# Design review: a minibinder against a DUF523 domain-containing protein

Target sequence: MKILVSRCLLGENCRYKGDNCKNEKVLALGKEHELIGVCPEVDGGLSTPRLPAERVGDKVVASDGRDVTKEYLLGANLALQKAKENCVDFCVFKAKSPSCGCGLIYDGTFGGKLVEGNGVTSELFLKNGYTVKTEETL

Starting binder sequence: QEEFYYDYDDEDDDPEYIAWLFEQARKEVGGDPELRRMFRRMMRRAREAGSLRKMRRLLYAFLRRMYEIQERRARQQ

Modelled complex:
């Protein structure tokens, strides 16, 4: 199968602090499947490192108050295009991310509180019929 | 009701990232006297904070306040 995967789970230093979330269970999928990496935040034009962001309704706001929704939407659409071009079977996205989170995301207060919801990219993929898992729901 | 957590749990203290935050704040302040006074106040609070996590949150608050001031000034031009 072909699996679209958040690049930080593959060990790329693309998270906001410039670190990664390398995950051995996700990497192990590459033994039997083709893993295709995306980072919608970076692909949508955000730098590494960068200020963290959290989703509030239809907007994504950085910790300094700047609206970064445009970059998140661009990255989400580029990831969707890549999934369609490669005939991706399902996704493994980074949990809790304002882009890739699925089921649980931070609530926009930067206080560590989780609420039910999806990141911008996961929401777009679900609306387009893709199965989205995270490293916490594998 | 599910338990919820503040974001410290999966976030180790990262001195390189904290240093990056200080540098971003310093660059944005530049030579502006009001922003420099605010930055010095924030720095005093950060030295008293006792943890890198608290320093990071003070930096976020400072950057937010600075952005608000800069946006207000831009609208007045």
């Amino acid at each position: 199968m072909k699996i679209l995967v958040s690049r930080c789970l593959l060990g790329e230093n693309c998270r906001y602090k410039g670190d990664n979330c390398k995950n051995e269970k996700v990497l192990a999928l590459g033994k039997e499947h083709e893993l295709i990496g995306v980072c919608p935040e970076v692909d949508g034009g955000l730098s590494t490192p960068r200020l963290p962001a959290e989703r509030v309704g239809d907007k994504v706001v950085a910790s300094d108050g700047r609206d970064v929704t445009k970059e998140y939407l661009l990255g989400a659409n580029l990831a969707l295009q890549k999934a369609k071009e490669n005939c991706v079977d399902f996704c493994v996205f980074k949990a809790k991310s304002p882009s890739c989170g699925c089921g649980l995301i931070y609530d926009g207060t930067f206080g560590g509180k989780l609420v039910e919801g999806n990141g911008v990219t996961s929401e777009l993929f679900l609306k387009n019929g893709y199965t989205v898992k995270t490293e916490e729901t594998l | 009701q599910e338990e919820f957590y503040y974001d410290y749990d999966d976030e180790d203290d990262d001195p390189e990232y904290i240093a990056w935050l200080f540098e971003q704040a310093r660059k944005e302040v530049g030579g502006d006297p009001e922003l420099r006074r605010m930055f010095r106040r924030m720095m005093r609070r950060a030295r008293e904070a006792g943890s890198l996590r608290k320093m990071r949150r003070l930096l976020y608050a400072f950057l937010r306040r600075m952005y608000e001031i800069q946006e207000r000034r831009a609208r007045q031009q």

The site on this DUF523 domain-containing protein consisted mostly of loops. On helix 1 of the 77-residue binder, Tyr17 and Trp20 together covered target Tyr16, Lys17, Pro49 and Arg50. Helix 3 lay against target Leu51, Pro52 and the stretch from Ser63 to Arg66, while the binder's N-terminal loop reached target Lys17 and Gly112.

All structures and binding outcomes were computed, not measured. Below, residues belong to the binder unless assigned to the target.

## The N-terminal loop and the helical face

Trial 1 put aspartate in place of Glu11, which rested on target Lys17, and valine in place of Ile69, which had no lasting contact. The modeled complex suggested essentially unchanged binding, so the starting design remained the current lead. Asp11 kept the negative charge but, being shorter, only grazed the lysine.

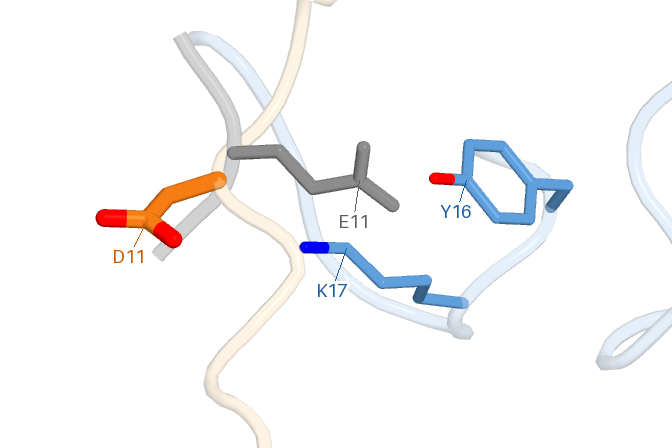
Aspartate (orange) in place of Glu11 (gray), with target Tyr16 and Lys17 in blue. Throughout, dashed lines are the polar contacts of just the one model drawn; the text counts only contacts that most of the models share.

Trial 2 introduced serine in place of Tyr5, which brushed target Gly112 to Leu114, and glutamine in place of Leu63, which lay against target Leu51. Binding was expected to stay about the same, and neither was kept. Gln63 met target Asp64, Tyr8 and Tyr60 gained contacts, and Tyr17 left target Pro49, changes that may have balanced out.

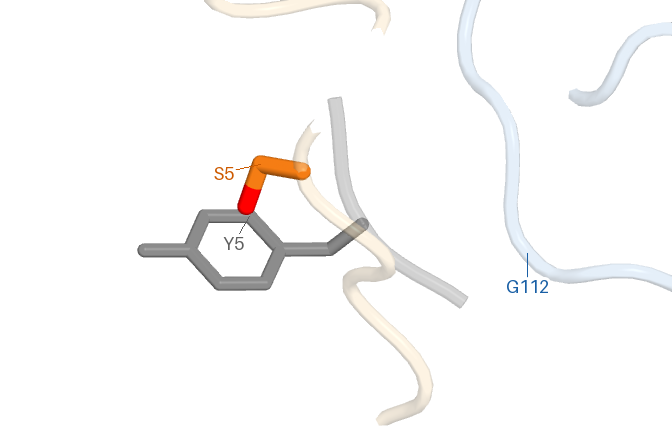
Serine in place of Tyr5, with target Gly112.

Trial 3 combined leucine in place of Trp20, which covered target Pro49 and Arg50, serine in place of the noncontacting Arg57, and arginine in place of Leu63, beside target Leu51. The prediction classed this variant as strongly affinity-reducing. It could not be placed reliably on the target. Losing a broad ring and bringing charge to a nonpolar contact were both plausible causes.

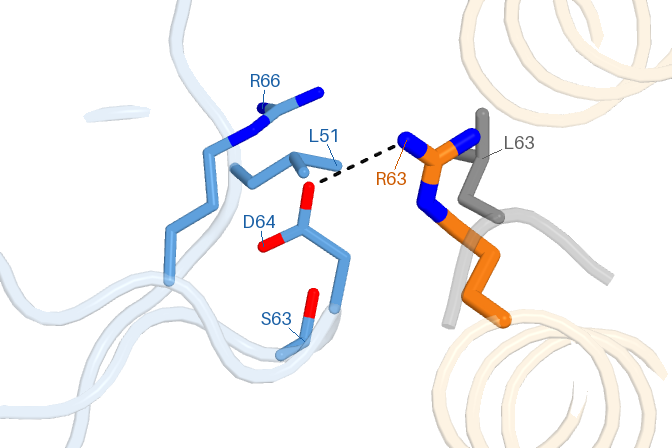
Arginine in place of Leu63, with target Leu51, Ser63, Asp64 and Arg66.

Trial 4 put tyrosine in place of Phe4, which skimmed target Leu114, and glutamate in place of Asp10, which had no stable partner. Computed binding was about unaltered, and the current lead stood. The longer Glu10 formed a salt bridge with target Lys96, perhaps offset by helix 1 losing some packing against target Pro49 and Arg50.

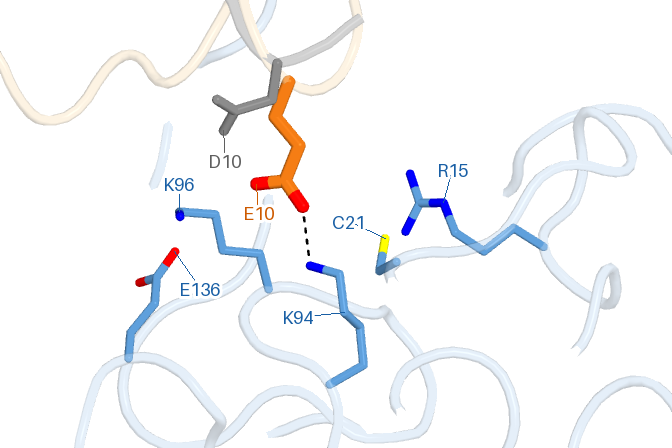
Glutamate in place of Asp10, with target Arg15, Lys94 and Lys96.

Trial 5 again used aspartate in place of Glu11, beside target Lys17, now with tyrosine in place of Ala61, a noncontacting residue of helix 3. The model suggested much tighter binding, and this became the current lead. Asp11 made a salt bridge with target Lys17 and a hydrogen bond to target Tyr16. Tyr8 hydrogen-bonded to target Glu54, and Tyr6 paired backbones with target Phe110. Tyr61 had no steady contact, but since Asp11 had brought no gain alongside Val69, the tyrosine may have helped seat the loop indirectly.

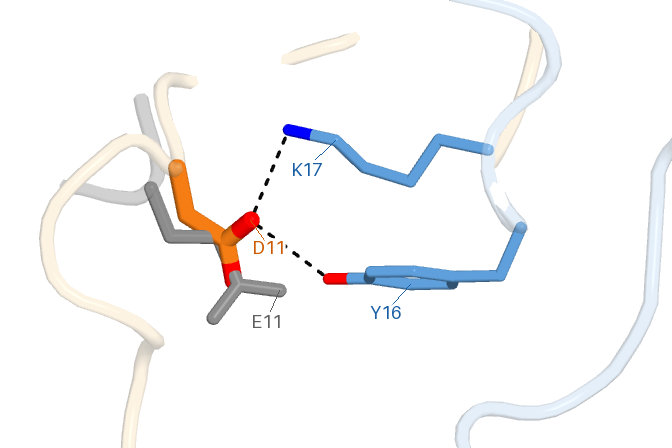
Aspartate in place of Glu11, with target Tyr16 and Lys17.

## Aromatic contacts on the helices and loop

Trial 6 placed histidine in place of Arg64, which leaned on target Asp64, and leucine in place of Tyr67, which spanned target Asp64 to Arg66. Binding was expected to weaken greatly relative to the new lead. Both replacements kept those neighbors, but Glu28 lost its salt bridge with target Arg66. Occupying the same spots was apparently insufficient without the positive charge, the large ring, or both.

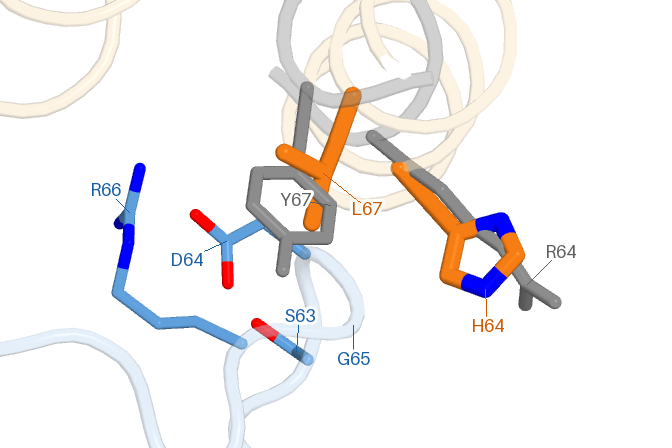
Histidine in place of Arg64 and leucine in place of Tyr67, with target Ser63 to Arg66.

Trial 7 brought threonine in place of Phe4 and glutamate in place of Asp12, which grazed target Phe110 and Lys17 respectively, plus tyrosine in place of Trp20, over target Pro49 and Arg50. Predicted affinity fell sharply. The binder shifted, and Tyr20 held only the proline. Despite new loop contacts, the hydrogen bonds to target Phe110 and Glu54 disappeared, suggesting that the new arrangement was a poor exchange.

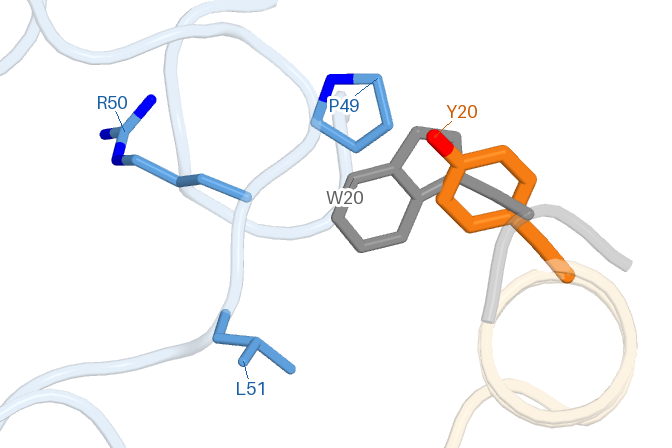
Tyrosine in place of Trp20, with target Pro49, Arg50 and Leu51.

Trial 8 put asparagine in place of Tyr8 and leucine in place of Asp9. Tyr8 had nestled among target Tyr16, Pro52 and Tyr106 while bonding to target Glu54, and Asp9 had paired with target Lys96. Computed binding was far weaker. Leu9 found target Tyr106, but Asn8 held nothing steadily and Tyr6 lost its backbone bond to target Phe110. Asparagine was probably too small to fill the ring's space.

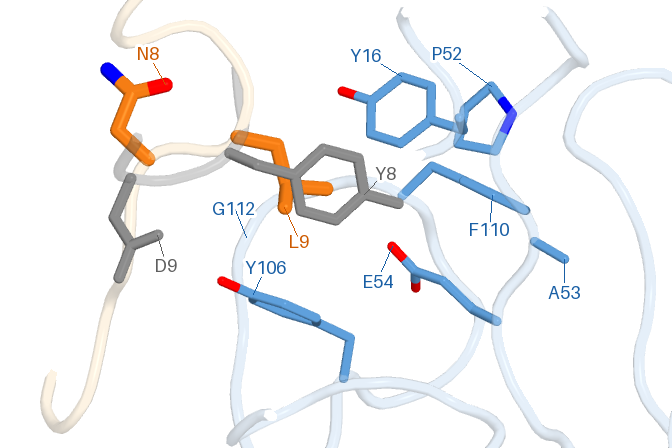
Asparagine in place of Tyr8 and leucine in place of Asp9, with target Tyr16, Pro52, Glu54 and Tyr106.

Trial 9 tested phenylalanine in place of that same Tyr8, alanine in place of Asp10, then salt-bridged to target Arg15, and phenylalanine in place of Tyr60, on target Leu51 and Pro52. The modeled complex suggested looser binding. The binder moved, Phe8 disengaged, and Tyr6 and Asp11 lost the bonds gained in trial 5. The Tyr8 hydroxyl may have helped position the loop, although its effect was not isolated.

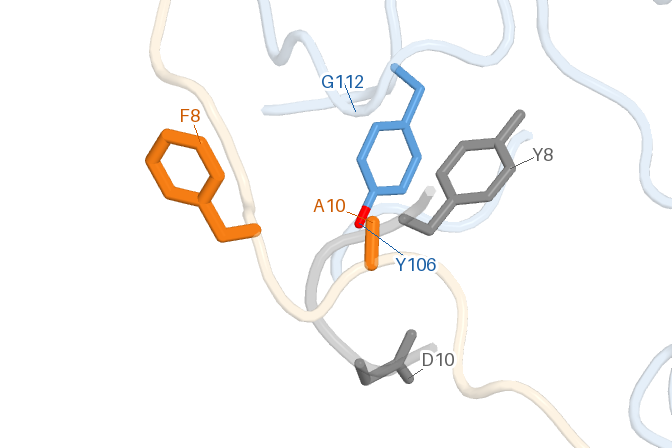
Phenylalanine in place of Tyr8 and alanine in place of Asp10, with target Tyr106 and Gly112 and the old binder overlaid on the new pose.

## Around target Leu51, Pro52 and Ser63

Trial 10 combined threonine in place of Asp14, which brushed target Lys17, histidine in place of Leu63, on target Leu51, and valine in place of the noncontacting Ile69. Binding was expected to weaken severely. No dependable bound arrangement emerged, so contacts could not explain the loss.

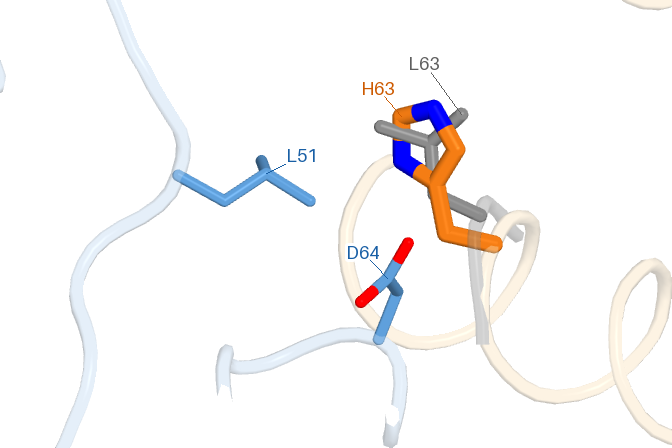
Histidine in place of Leu63, overlaid on the earlier pose, with target Leu51 and Asp64.

Trial 11 introduced glutamate in place of Phe4, which skimmed target Phe110, glutamine in place of the noncontacting Glu16, and leucine in place of Tyr60, on target Leu51 and Pro52. The set was predicted to enhance affinity and became the current lead. Leu60 kept only the proline contact, Glu4 remained marginal, and Gln16 had no partner. A smaller side chain may have suited position 60, but the contacts did not account for the gain.

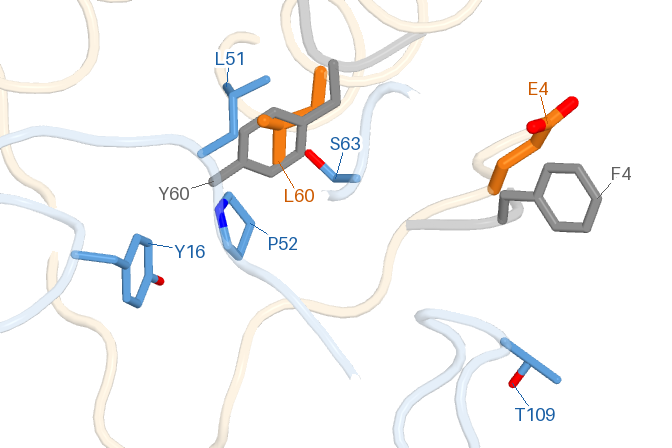
Leucine in place of Tyr60 and glutamate in place of Phe4, with target Leu51, Pro52 and Thr109.

Trial 12 put phenylalanine in place of Tyr5, then hydrogen-bonded to the backbone of target Ser63, arginine in place of the noncontacting Glu48 on helix 2, and histidine in place of Leu63, by then only grazing target Leu51 and Asp64. Computed binding was tighter, and all three were carried forward. Phe5 bridged target Ser63 and Phe110, His63 settled on target Leu51, Tyr6 reached target Tyr106, and Arg64 bonded to the backbone of target Ser63. Removing the hydroxyl may have freed that backbone for Arg64. Histidine had also appeared in trial 10, so the accompanying residues evidently mattered.

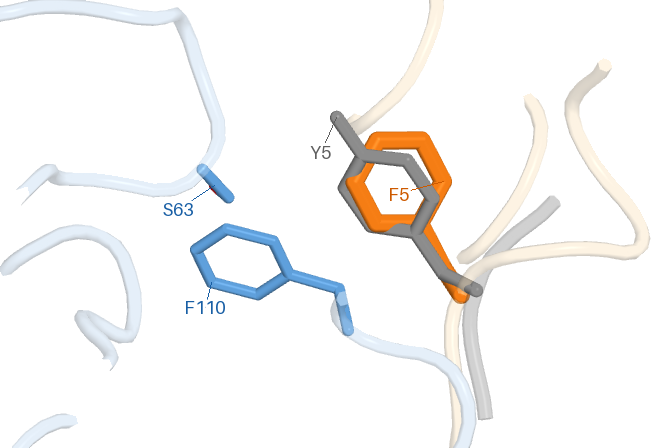
Phenylalanine in place of Tyr5, with target Ser63 and Phe110.

Trial 13 tried aspartate in place of Phe5, between target Ser63 and Phe110, and phenylalanine in place of Leu60, on target Pro52. The model suggested looser binding. Phe60 added contact with target Leu51, but Asp5 hardly engaged, Tyr6 lost packing, and Arg64 lost its hydrogen bond. A small charged group was probably a poor partner for target Phe110.

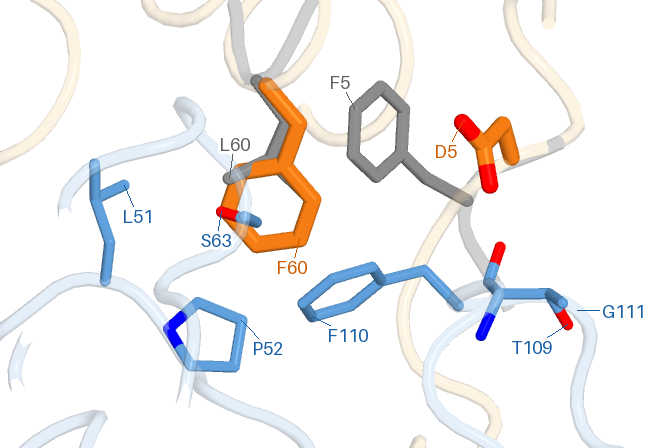
Aspartate in place of Phe5 and phenylalanine in place of Leu60, with target Leu51, Pro52, Ser63 and Phe110.

## Helix 1 and the target's Phe110 loop

Trial 14 used phenylalanine in place of Tyr6, which lay along target Tyr106 and Phe110 to Gly112, methionine in place of Tyr17, and valine in place of Leu21, which brushed target Leu51. Tyr17 had contacted target Tyr16, Lys17 and Pro49 and bonded to the backbone of target Arg50. Binding was expected to weaken greatly, and the model found no convincing placement. Methionine's lack of both ring and hydroxyl was one plausible cause.

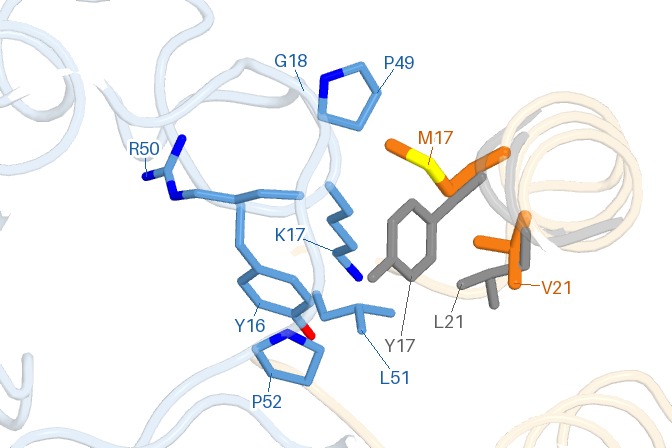
Methionine in place of Tyr17 and valine in place of Leu21, overlaid on the earlier pose, with target Tyr16, Lys17 and Pro49 to Pro52.

Trial 15 put glutamine in place of Glu4, at the edge of target Phe110 and Gly111, and arginine in place of the noncontacting Lys27. The pair was predicted to be roughly affinity-neutral and was not kept. Gln4 gained a backbone hydrogen bond with target Gly111, possibly canceled by Asp14 approaching the like-charged target Asp19.

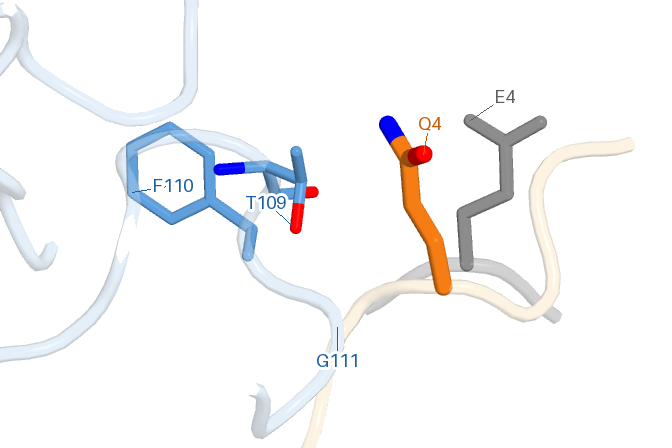
Glutamine in place of Glu4, with target Thr109, Phe110 and Gly111.

Trial 16 combined proline in place of Tyr6 with phenylalanine in place of both Tyr8 and Tyr17. These tyrosines had hydrogen-bonded to target Phe110, Glu54 and Arg50 respectively. Computed binding was weaker. Phe17 kept its packing and Phe8 touched target Pro52, Phe110 and Gly111, but those bonds were gone. Proline has no backbone amide hydrogen and phenylalanine no hydroxyl, and packing apparently could not compensate.

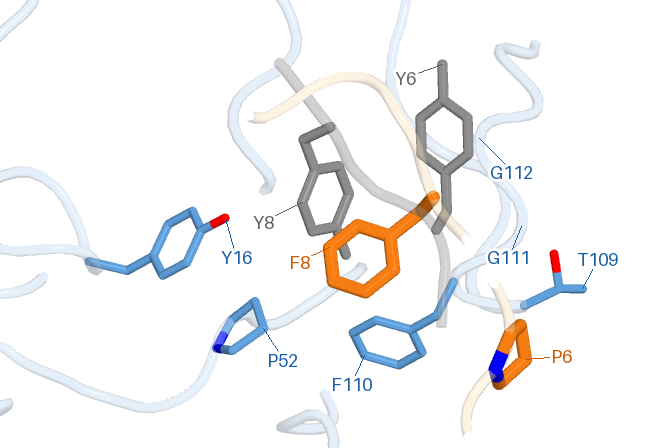
Proline in place of Tyr6 and phenylalanine in place of Tyr8, with target Pro52, Phe110 and Gly111 and the old binder overlaid on the new pose.

## Helix 3 and the target's Asp64 loop

Trial 17 introduced threonine in place of Tyr6, on target Tyr106 and the Phe110 loop, aspartate in place of Arg64, which engaged target Ser63 and Asp64, and histidine in place of Tyr67, across target Asp64 to Arg66. The modeled complex suggested much looser binding. Thr6 kept the backbone bond but packed less, and His67 bonded to target Arg66. The binder's new aspartate lost the bond to target Ser63 and sat against target Asp64, where repulsion was likely.

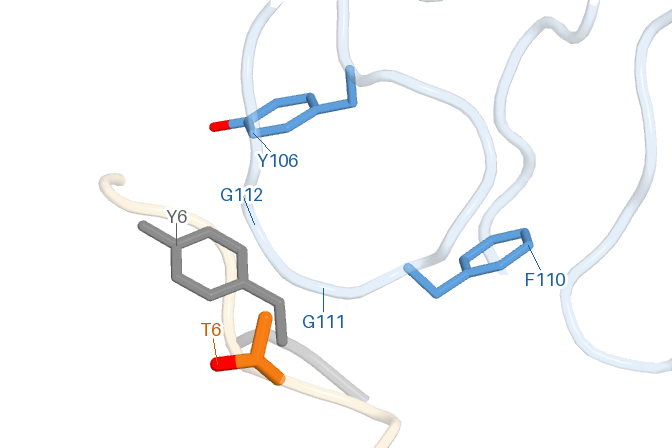
Threonine in place of Tyr6, with target Tyr106 and Phe110 to Gly112.

Trial 18 put isoleucine in place of Leu21, which lightly touched target Leu51, and glutamate in place of Arg64, beside target Ser63 and Asp64. Binding was expected to weaken sharply. No trustworthy complex was obtained, but the result again fitted an acid being unwelcome next to the target's aspartate.

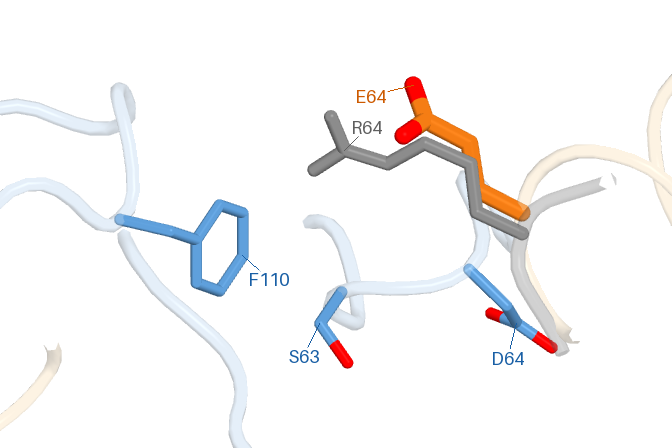
Glutamate in place of Arg64, with target Ser63, Asp64 and Phe110.

Trial 19 tested tyrosine in place of Phe5, between target Ser63 and Phe110, tyrosine in place of His63, on target Leu51, and serine in place of the noncontacting Gln70. The prediction classed the variant as affinity-reducing. Tyr63 kept the leucine contact, while Tyr5 bonded to target Ser63 again and Tyr6 left target Tyr106. This partly reversed trial 12, suggesting that the hydroxyl held the loop in a less favorable position.

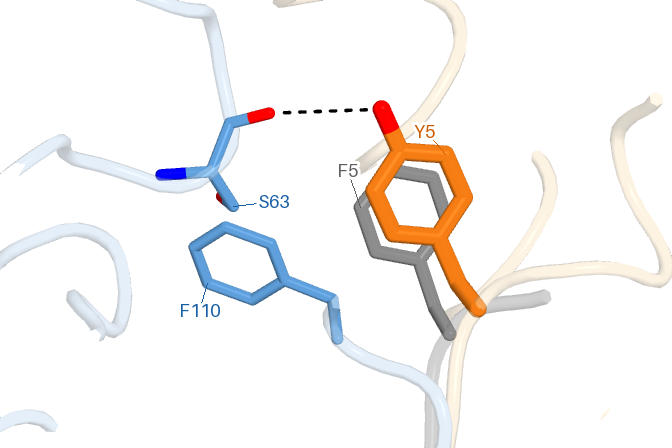
Tyrosine in place of Phe5, with target Ser63 and Phe110.

## The whole interface

The best design came from trial 12, with a confidently modeled interface and far better predicted binding than the start. It carried Asp11 and Tyr61 from trial 5, Glu4, Gln16 and Leu60 from trial 11, and its own Phe5, Arg48 and His63.

Final binder sequence: QEEEFYDYDDDDDDPQYIAWLFEQARKEVGGDPELRRMFRRMMRRARRAGSLRKMRRLLLYFHRRMYEIQERRARQQ

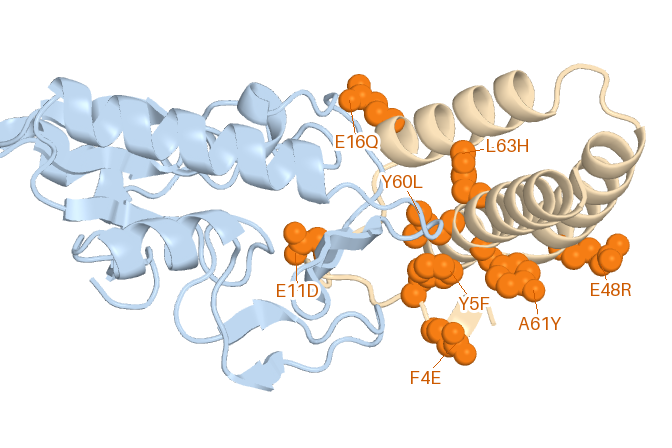
The final complex, with the target pale blue, the binder pale orange and side chains that differ from the start as orange spheres.

The predictions favored an aromatic N-terminal loop: phenylalanine at position 5 against target Phe110, tyrosine at 6 with its backbone free to bond, and tyrosine at 8 offering its hydroxyl to target Glu54. Neighboring acids complemented target Arg15 and Lys17, with Asp9 making those salt bridges in the final model.

On the helices, they favored Tyr17 and Trp20 over target Pro49 and Arg50, leucine at 60 on target Pro52, arginine at 64 beside target Ser63 and Asp64, and tyrosine at 67 across target Asp64 to Arg66. Histidine at 63 suited target Leu51 in the final context.

Because substitutions came in groups, these preferences remained inferences. On that basis, the predictions argued against acids at positions 5 and 64, smaller side chains at 20 and 67, and removing the hydroxyls of Tyr8 and Tyr17.